# Mutations in a minibinder against a DUF721 domain-containing protein

The target was a DUF721 domain-containing protein.

Target sequence: MENMRDLLRHNLRQSLRALSPADRLASAWPIACGRVLAERGEIVGLEEGTLTVQVADQTWLQQFNATRSILQHDLQKIAGVPITAIHFERKR

Starting binder: SPNLTPEERAHREMILEKAGDLIDETAAKVDMYFRQGDDKKFFFAVKVLNFLLDVYDSIDAQL

Folding the sequences together gives this model.
């Protein structure tokens, strides 16, 4: 049987564990793009280094695409999560 | 900071300001969830606050 004290410490550490990569990205999002853009887009997934962001409409999609490279750099740096591409798509 | 252009420095300072605003908002949520007795949201907000403080300190150290 595993030591009861070690099991309790493990459970306590897990409840205080740092944010998951997905939650770090969600927290970094408004820092990277600012409040206005952050409210117009939503991170919906990260697959094989490609971050997918759903964007409210065509006007905001154009603005996100224009800032793509700086957003990718900043998100990766702030969140500490490797990002090799961002895919912006329109939300239905 | 040894190699920052003025533009790079201004960008980092803007990120620090945005992170600082989120720190203030998150600290307010921590207090709110504590008063409401919402333990799940309280602990999650504390984790977010710790993350934001780490981000702030890391970027601030580069200036």
């Amino acid at each position: 049987m595993e030591n009861m004290r070690d099991l309790l410490r493990h459970n306590l550490r897990q409840s205080l564990r740092a944010l998951s990569p997905a939650d770090r990205l969600a927290s970094a999002w408004p820092i990277a793009c600012g409040r206005v853009l952050a409210e117009r887009g939503e991170i919906v997934g990260l697959e094989e280094g490609t971050l997918t962001v759903q964007v409210a409409d065509q006007t905001w999609l154009q603005q996100f695409n224009a800032t793509r490279s700086i957003l990718q750099h900043d998100l990766q740096k702030i969140a500490g999560v490797p990002i090799t591409a961002i895919h912006f798509e329109r939300k239905r | 900071s040894p190699n920052l252009t003025p533009e790079e420095r201004a960008h980092r300072e803007m990120i620090l300001e945005k992170a600082g605003d989120l720190i203030d908002e998150t600290a307010a949520k921590v207090d709110m969830y504590f008063r409401q007795g919402d333990d799940k949201k309280f602990f999650f907000a504390v984790k977010v606050l710790n993350f934001l403080l780490d981000v702030y300190d890391s970027i601030d150290a580069q200036l």

All structures and binding effects here were computed rather than measured, and they may be mistaken.

## H11→S

H11→S sharply lowered predicted binding relative to the starting design, which remained the incumbent. In the binder's first helix, H11 had rested against target I70 and D74 and formed a hydrogen bond with D74. The serine variant could not be placed reliably on the target. Serine can also form hydrogen bonds, but it was probably too short to span this gap.

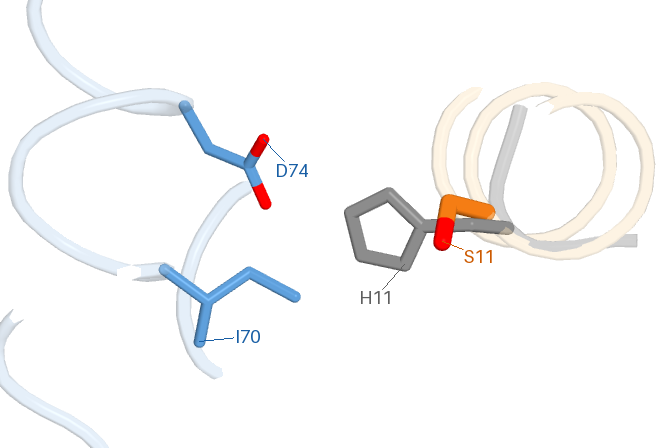
H11→S overlaid on the earlier pose near target I70 and D74, with the old side chain gray, the new one orange and target residues blue. The close-ups each come from a single predicted structure, whose polar contacts are dashed; the description keeps to bonds found in a majority of the models.

## K47→F

Set against the incumbent, K47→F was predicted to be far worse and was dropped. K47, in the binder's second helix, had lain along target L16, R17 and L19. Phenylalanine left the complex without a dependable arrangement. The nearby leucines offered a greasy surface, but a rigid ring may have fitted it less well than lysine's flexible chain.

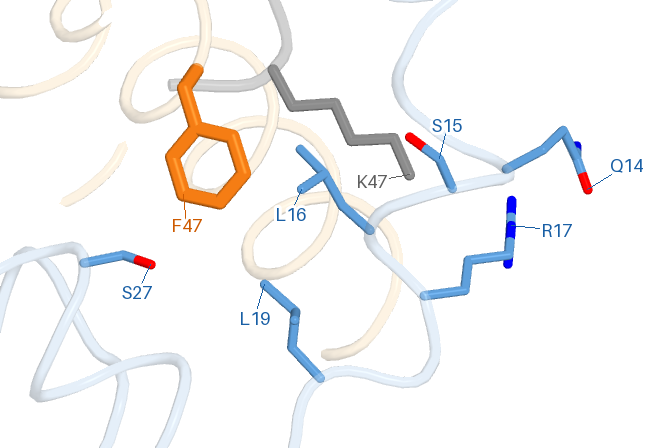
K47→F with target Q14, S15, L16, R17, L19 and S27.

## K47→W

With K47→W, the binder's modelled hold on the target loosened greatly, so lysine stayed. No trustworthy pose emerged to show what became of the contacts with target L16, R17 and L19. Both aromatic replacements had now fared badly, suggesting that the position needed a slender side chain, a positive charge, or both.

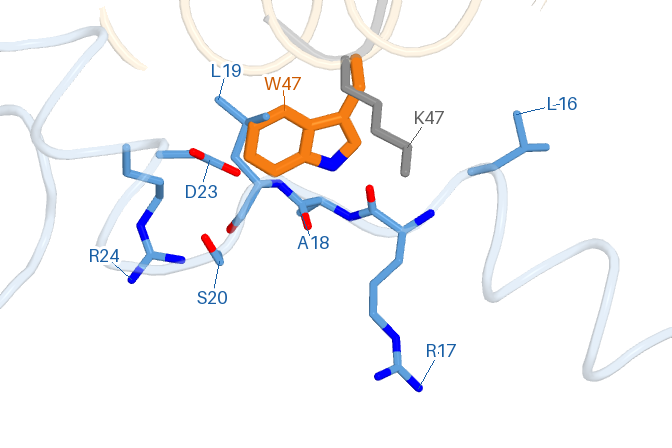
K47→W overlaid on the earlier pose, with target residues including L16, R17 and L19.

## F51→A

F51→A was computed to be strongly unfavorable and was discarded. From the second helix, binder F51 had reached target L19, R24, S27, I78 and A79, bridging stretches far apart in the target's sequence. The alanine variant had no well-defined binding mode. A methyl group presumably left empty most of the space that the ring had filled.

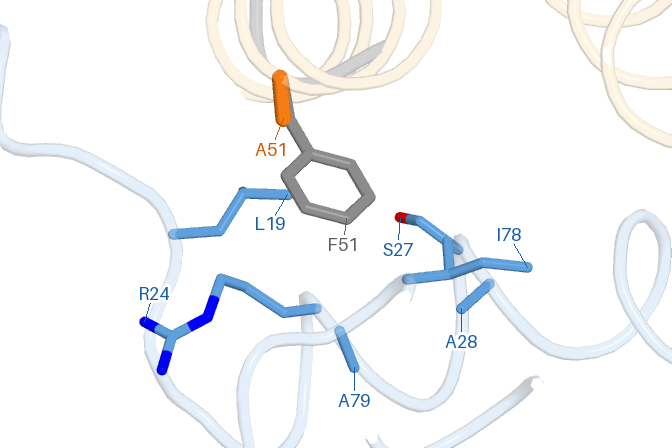
F51→A overlaid on the earlier pose among target L19, R24, S27, A28, I78 and A79.

## A19→E

Under A19→E, predicted affinity fell steeply, and the incumbent stood. Binder A19, in the first helix, had only grazed target I31, yet glutamate there left the whole pose uncertain. A likely reason was the cost of pushing a larger, charged group against a hydrophobic surface. Light contact did not necessarily mean spare room.

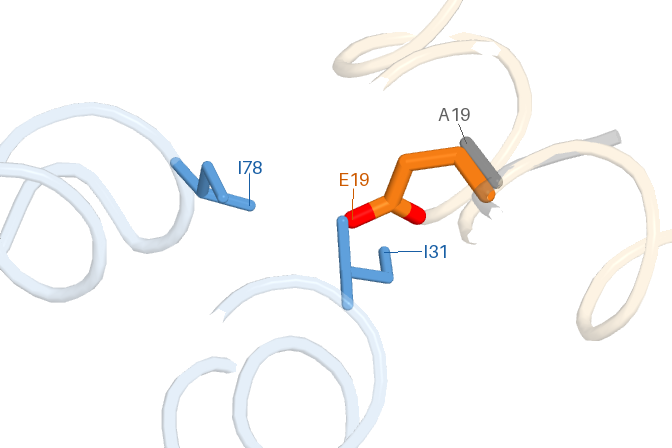
A19→E overlaid on the earlier pose beside target I31 and I78.

## H11→E

The H11→E candidate was expected to associate far less readily than the incumbent and was set aside. Histidine's packing against target I70 and hydrogen bond to target D74 gave way to an unresolved interface. Glutamate may have been repelled by D74. Together with the serine result, this suggested a need for a hydrogen-bond donor with enough reach.

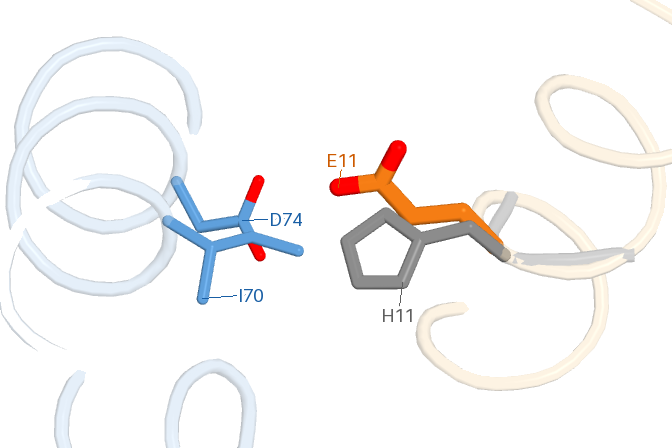
H11→E overlaid on the earlier pose next to target I70 and D74.

## F44→L

F44→L brought a large drop in predicted binding and was not kept. Binder F44, in the second helix, had leaned on target L19 and D23, whereas the leucine variant found no convincing placement. Since leucine is also hydrophobic, the ring's size or flat face probably mattered.

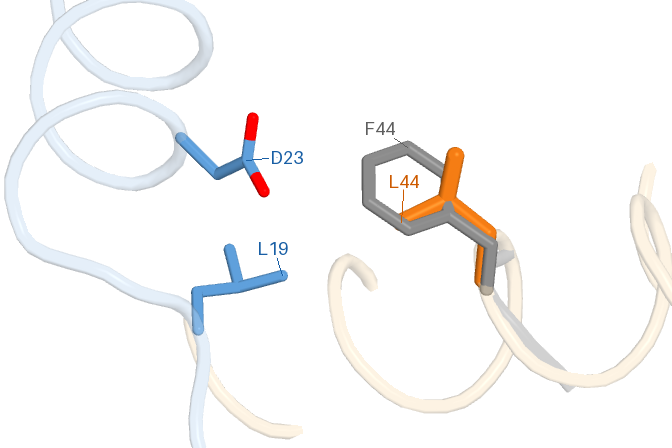
F44→L overlaid on the earlier pose by target L19 and D23.

## V55→W

Compared with the incumbent, V55→W came out far worse in the predictions, leaving the starting design in place. Binder V55, further along the second helix, had met target I78. With tryptophan, the complex could not be modelled with confidence. The large ring may have crowded a spot where compact valine already reached its partner.

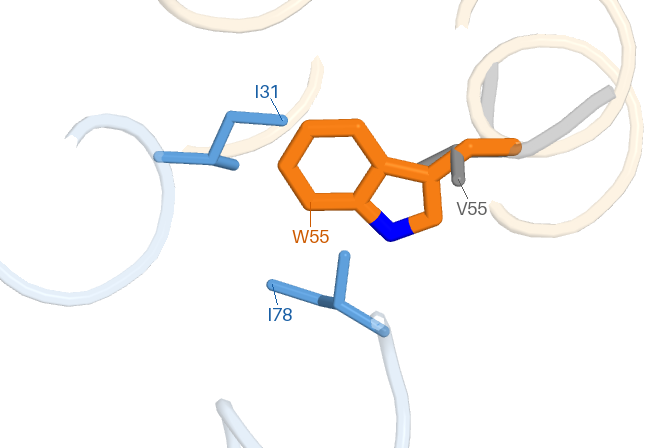
V55→W overlaid on the earlier pose near target I31 and I78.

## V48→K

With V48→K, the predicted grip on the target tightened greatly, and this candidate became the incumbent. In the second helix, V48 had sat against target L19, while lysine only brushed target L19 and S27. Neighboring binder K47 gained contact with target S15. These small changes did not explain so large an improvement.

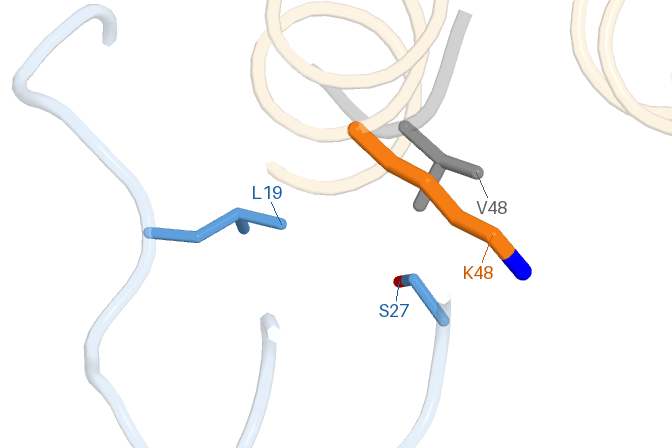
V48→K beside target L19 and S27.

## L52→Y

L52→Y was predicted to be favorable and joined V48→K in the incumbent. In the second helix, L52 had scarcely reached target I31. Tyrosine packed against target S27 and I31 and formed a hydrogen bond with the S27 backbone. Its longer, hydroxyl-tipped side chain plausibly closed a gap while adding a polar anchor.

The pose also shifted. Binder L22, K48 and F51 picked up packing with target P30, L19 and A28, respectively, while binder A19 lost target I31 and binder K47 lost target S15. Some of the benefit may have come from this resettling.

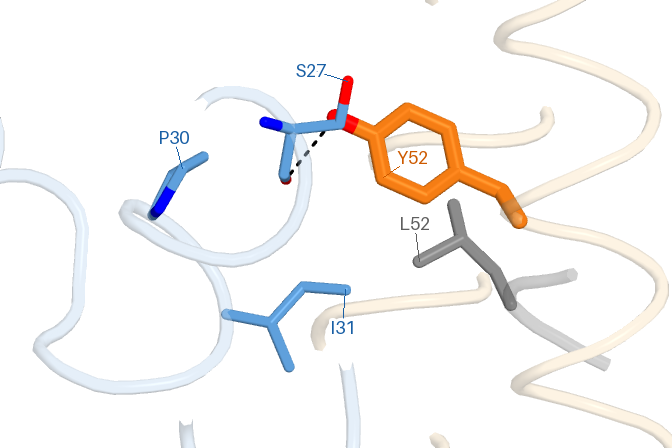
L52→Y with target S27, P30 and I31.

## Y56→D

Under Y56→D, computed affinity went down, so tyrosine was retained. Neither residue at this second-helix position touched the target consistently. Elsewhere, binder V46 lost contact with target L12, binder V55 lost target I78, and binder R12 moved away from the like-charged target K77. The effect appeared indirect, perhaps because aspartate supports helices poorly.

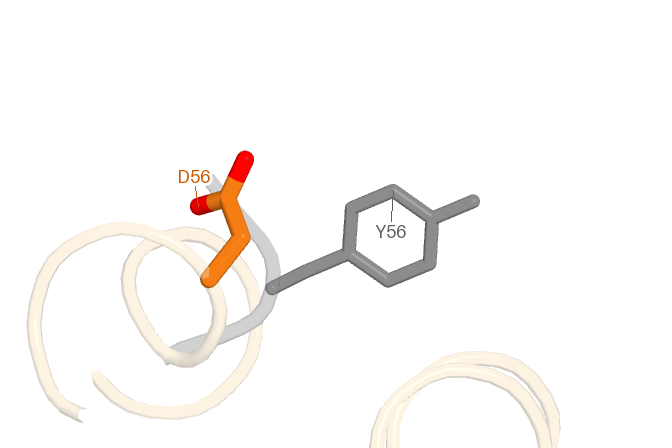
Y56→D with the previous binder overlaid on the new pose and no target residue near enough to draw.

## K18→R

The K18→R candidate was predicted to associate more readily than the incumbent and replaced it. In the first helix, K18 had rested on target I31 and G34. Arginine kept that packing and added hydrogen bonds to the backbone of target I31 and A32. As the charge was unchanged, the gain probably came from its guanidinium group, which suits the exposed carbonyls near the end of a helix.

The improvement came despite losing binder V46's contact with target L12 and the salt bridges from binder D54 and D57 to target R13 and R9, respectively.

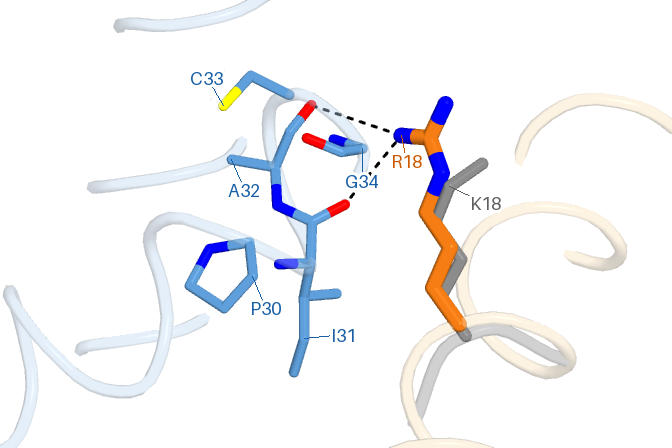
K18→R alongside target P30, I31, A32, C33 and G34.

## K48→V

K48→V left predicted binding about where it was, and the incumbent kept lysine. Both side chains lay against target L19. With valine restored, binder V46 met target L12, binder L53 met target R9, and binder D54 formed a salt bridge with target R13. Lysine's earlier advantage therefore seemed to depend on context, and it may have become dispensable once binder Y52 and R18 were present.

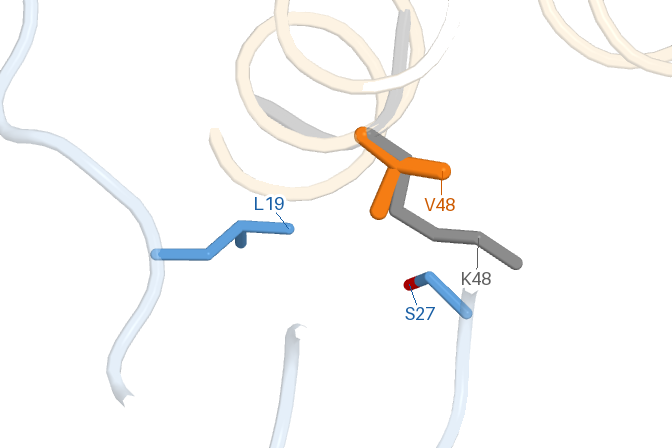
K48→V near target L19 and S27, with the previous binder overlaid on the new pose.

## I15→L

Against the incumbent, I15→L was computed to be roughly equivalent and was not adopted. Binder I15, in the first helix, had touched target I31 and I78, while leucine reached only I31. The lost contact had little apparent cost, possibly because binder F51 and V55 also covered target I78.

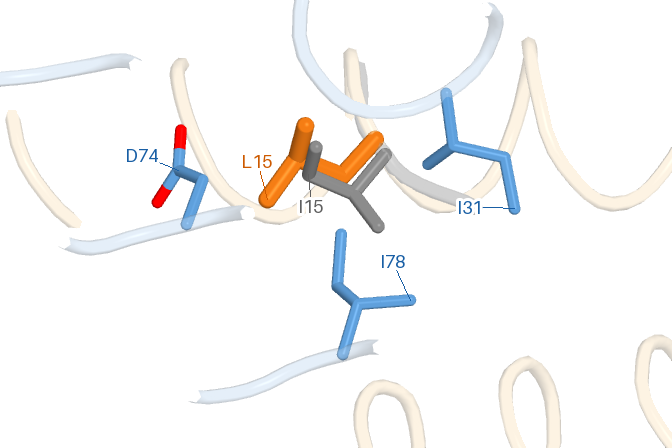
I15→L with target I31, D74 and I78.

## F43→E

With F43→E, the modelled hold on the target was essentially unchanged, and the incumbent stayed. Neither side chain at this second-helix position made a lasting target contact. That probably explained why a drastic chemical change was tolerated here, when a milder one at the adjacent binder F44 had been costly in the starting design.

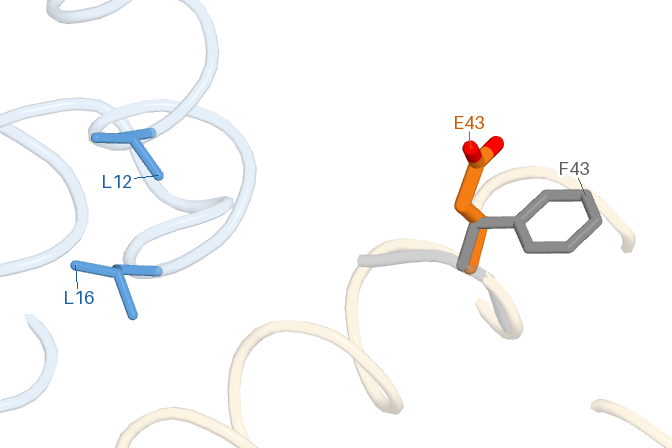
F43→E with target L12 and L16.

## E25→R

E25→R had no clear effect on predicted binding and was not carried forward. Binder E25, in the first helix, had formed a salt bridge with target R35, and arginine put a like charge there instead. The contacts alone would have suggested a penalty. Surrounding water and flexible side chains may have softened both the attraction and the repulsion.

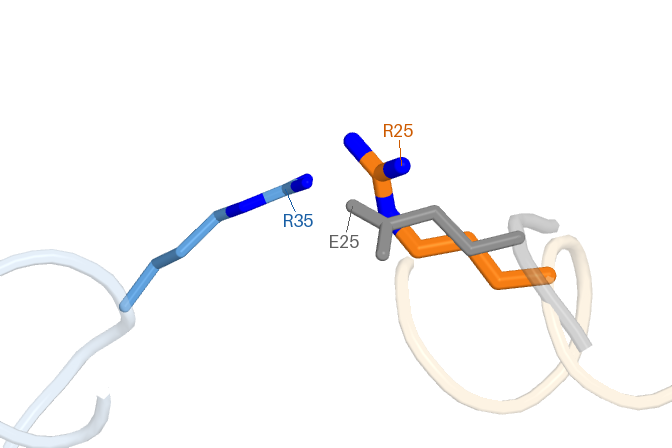
E25→R beside target R35.

## K18→R/V48→K/L52→Y

The best design in the series carried K18→R/V48→K/L52→Y. It ranked far above the start, and its interface was predicted with confidence.

Final binder: SPNLTPEERAHREMILERAGDLIDETAAKVDMYFRQGDDKKFFFAVKKLNFYLDVYDSIDAQL

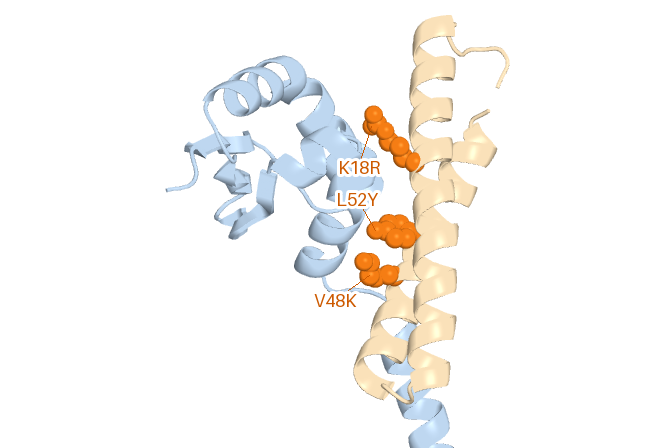
The whole final complex, with the target pale blue, the binder pale orange and the side chains of K18→R/V48→K/L52→Y as orange spheres.

The predictions favored a binder whose two helices covered the hydrophobic surface around target L19, I31 and I78. On the second helix, this meant aromatic rings at F44 and F51, a slender lysine at 47 and a compact valine at 55. On the first, binder I15 and L22 supplied aliphatic packing around target I31, with leucine also acceptable at 15. Lysine at binder position 48 helped greatly in the starting background, although valine did about as well in the final one.

The favored polar contacts were hydrogen bonds: binder H11 to target D74, binder R18 to the backbone of target I31 and A32, and binder Y52 to the backbone of target S27. Binder Q62 also formed a hydrogen bond with target K77 in the final model, but its contribution was untested. The salt bridge to target R35 appeared dispensable, as did the ring at binder position 43.

The predictions argued against shrinking binder F44 or F51, placing bulky aromatics at 47 or 55, and replacing H11 with a short or acidic residue. They also disfavored acidic side chains at binder position 19, beside the hydrophobic surface, and at 56, even without a steady target contact there.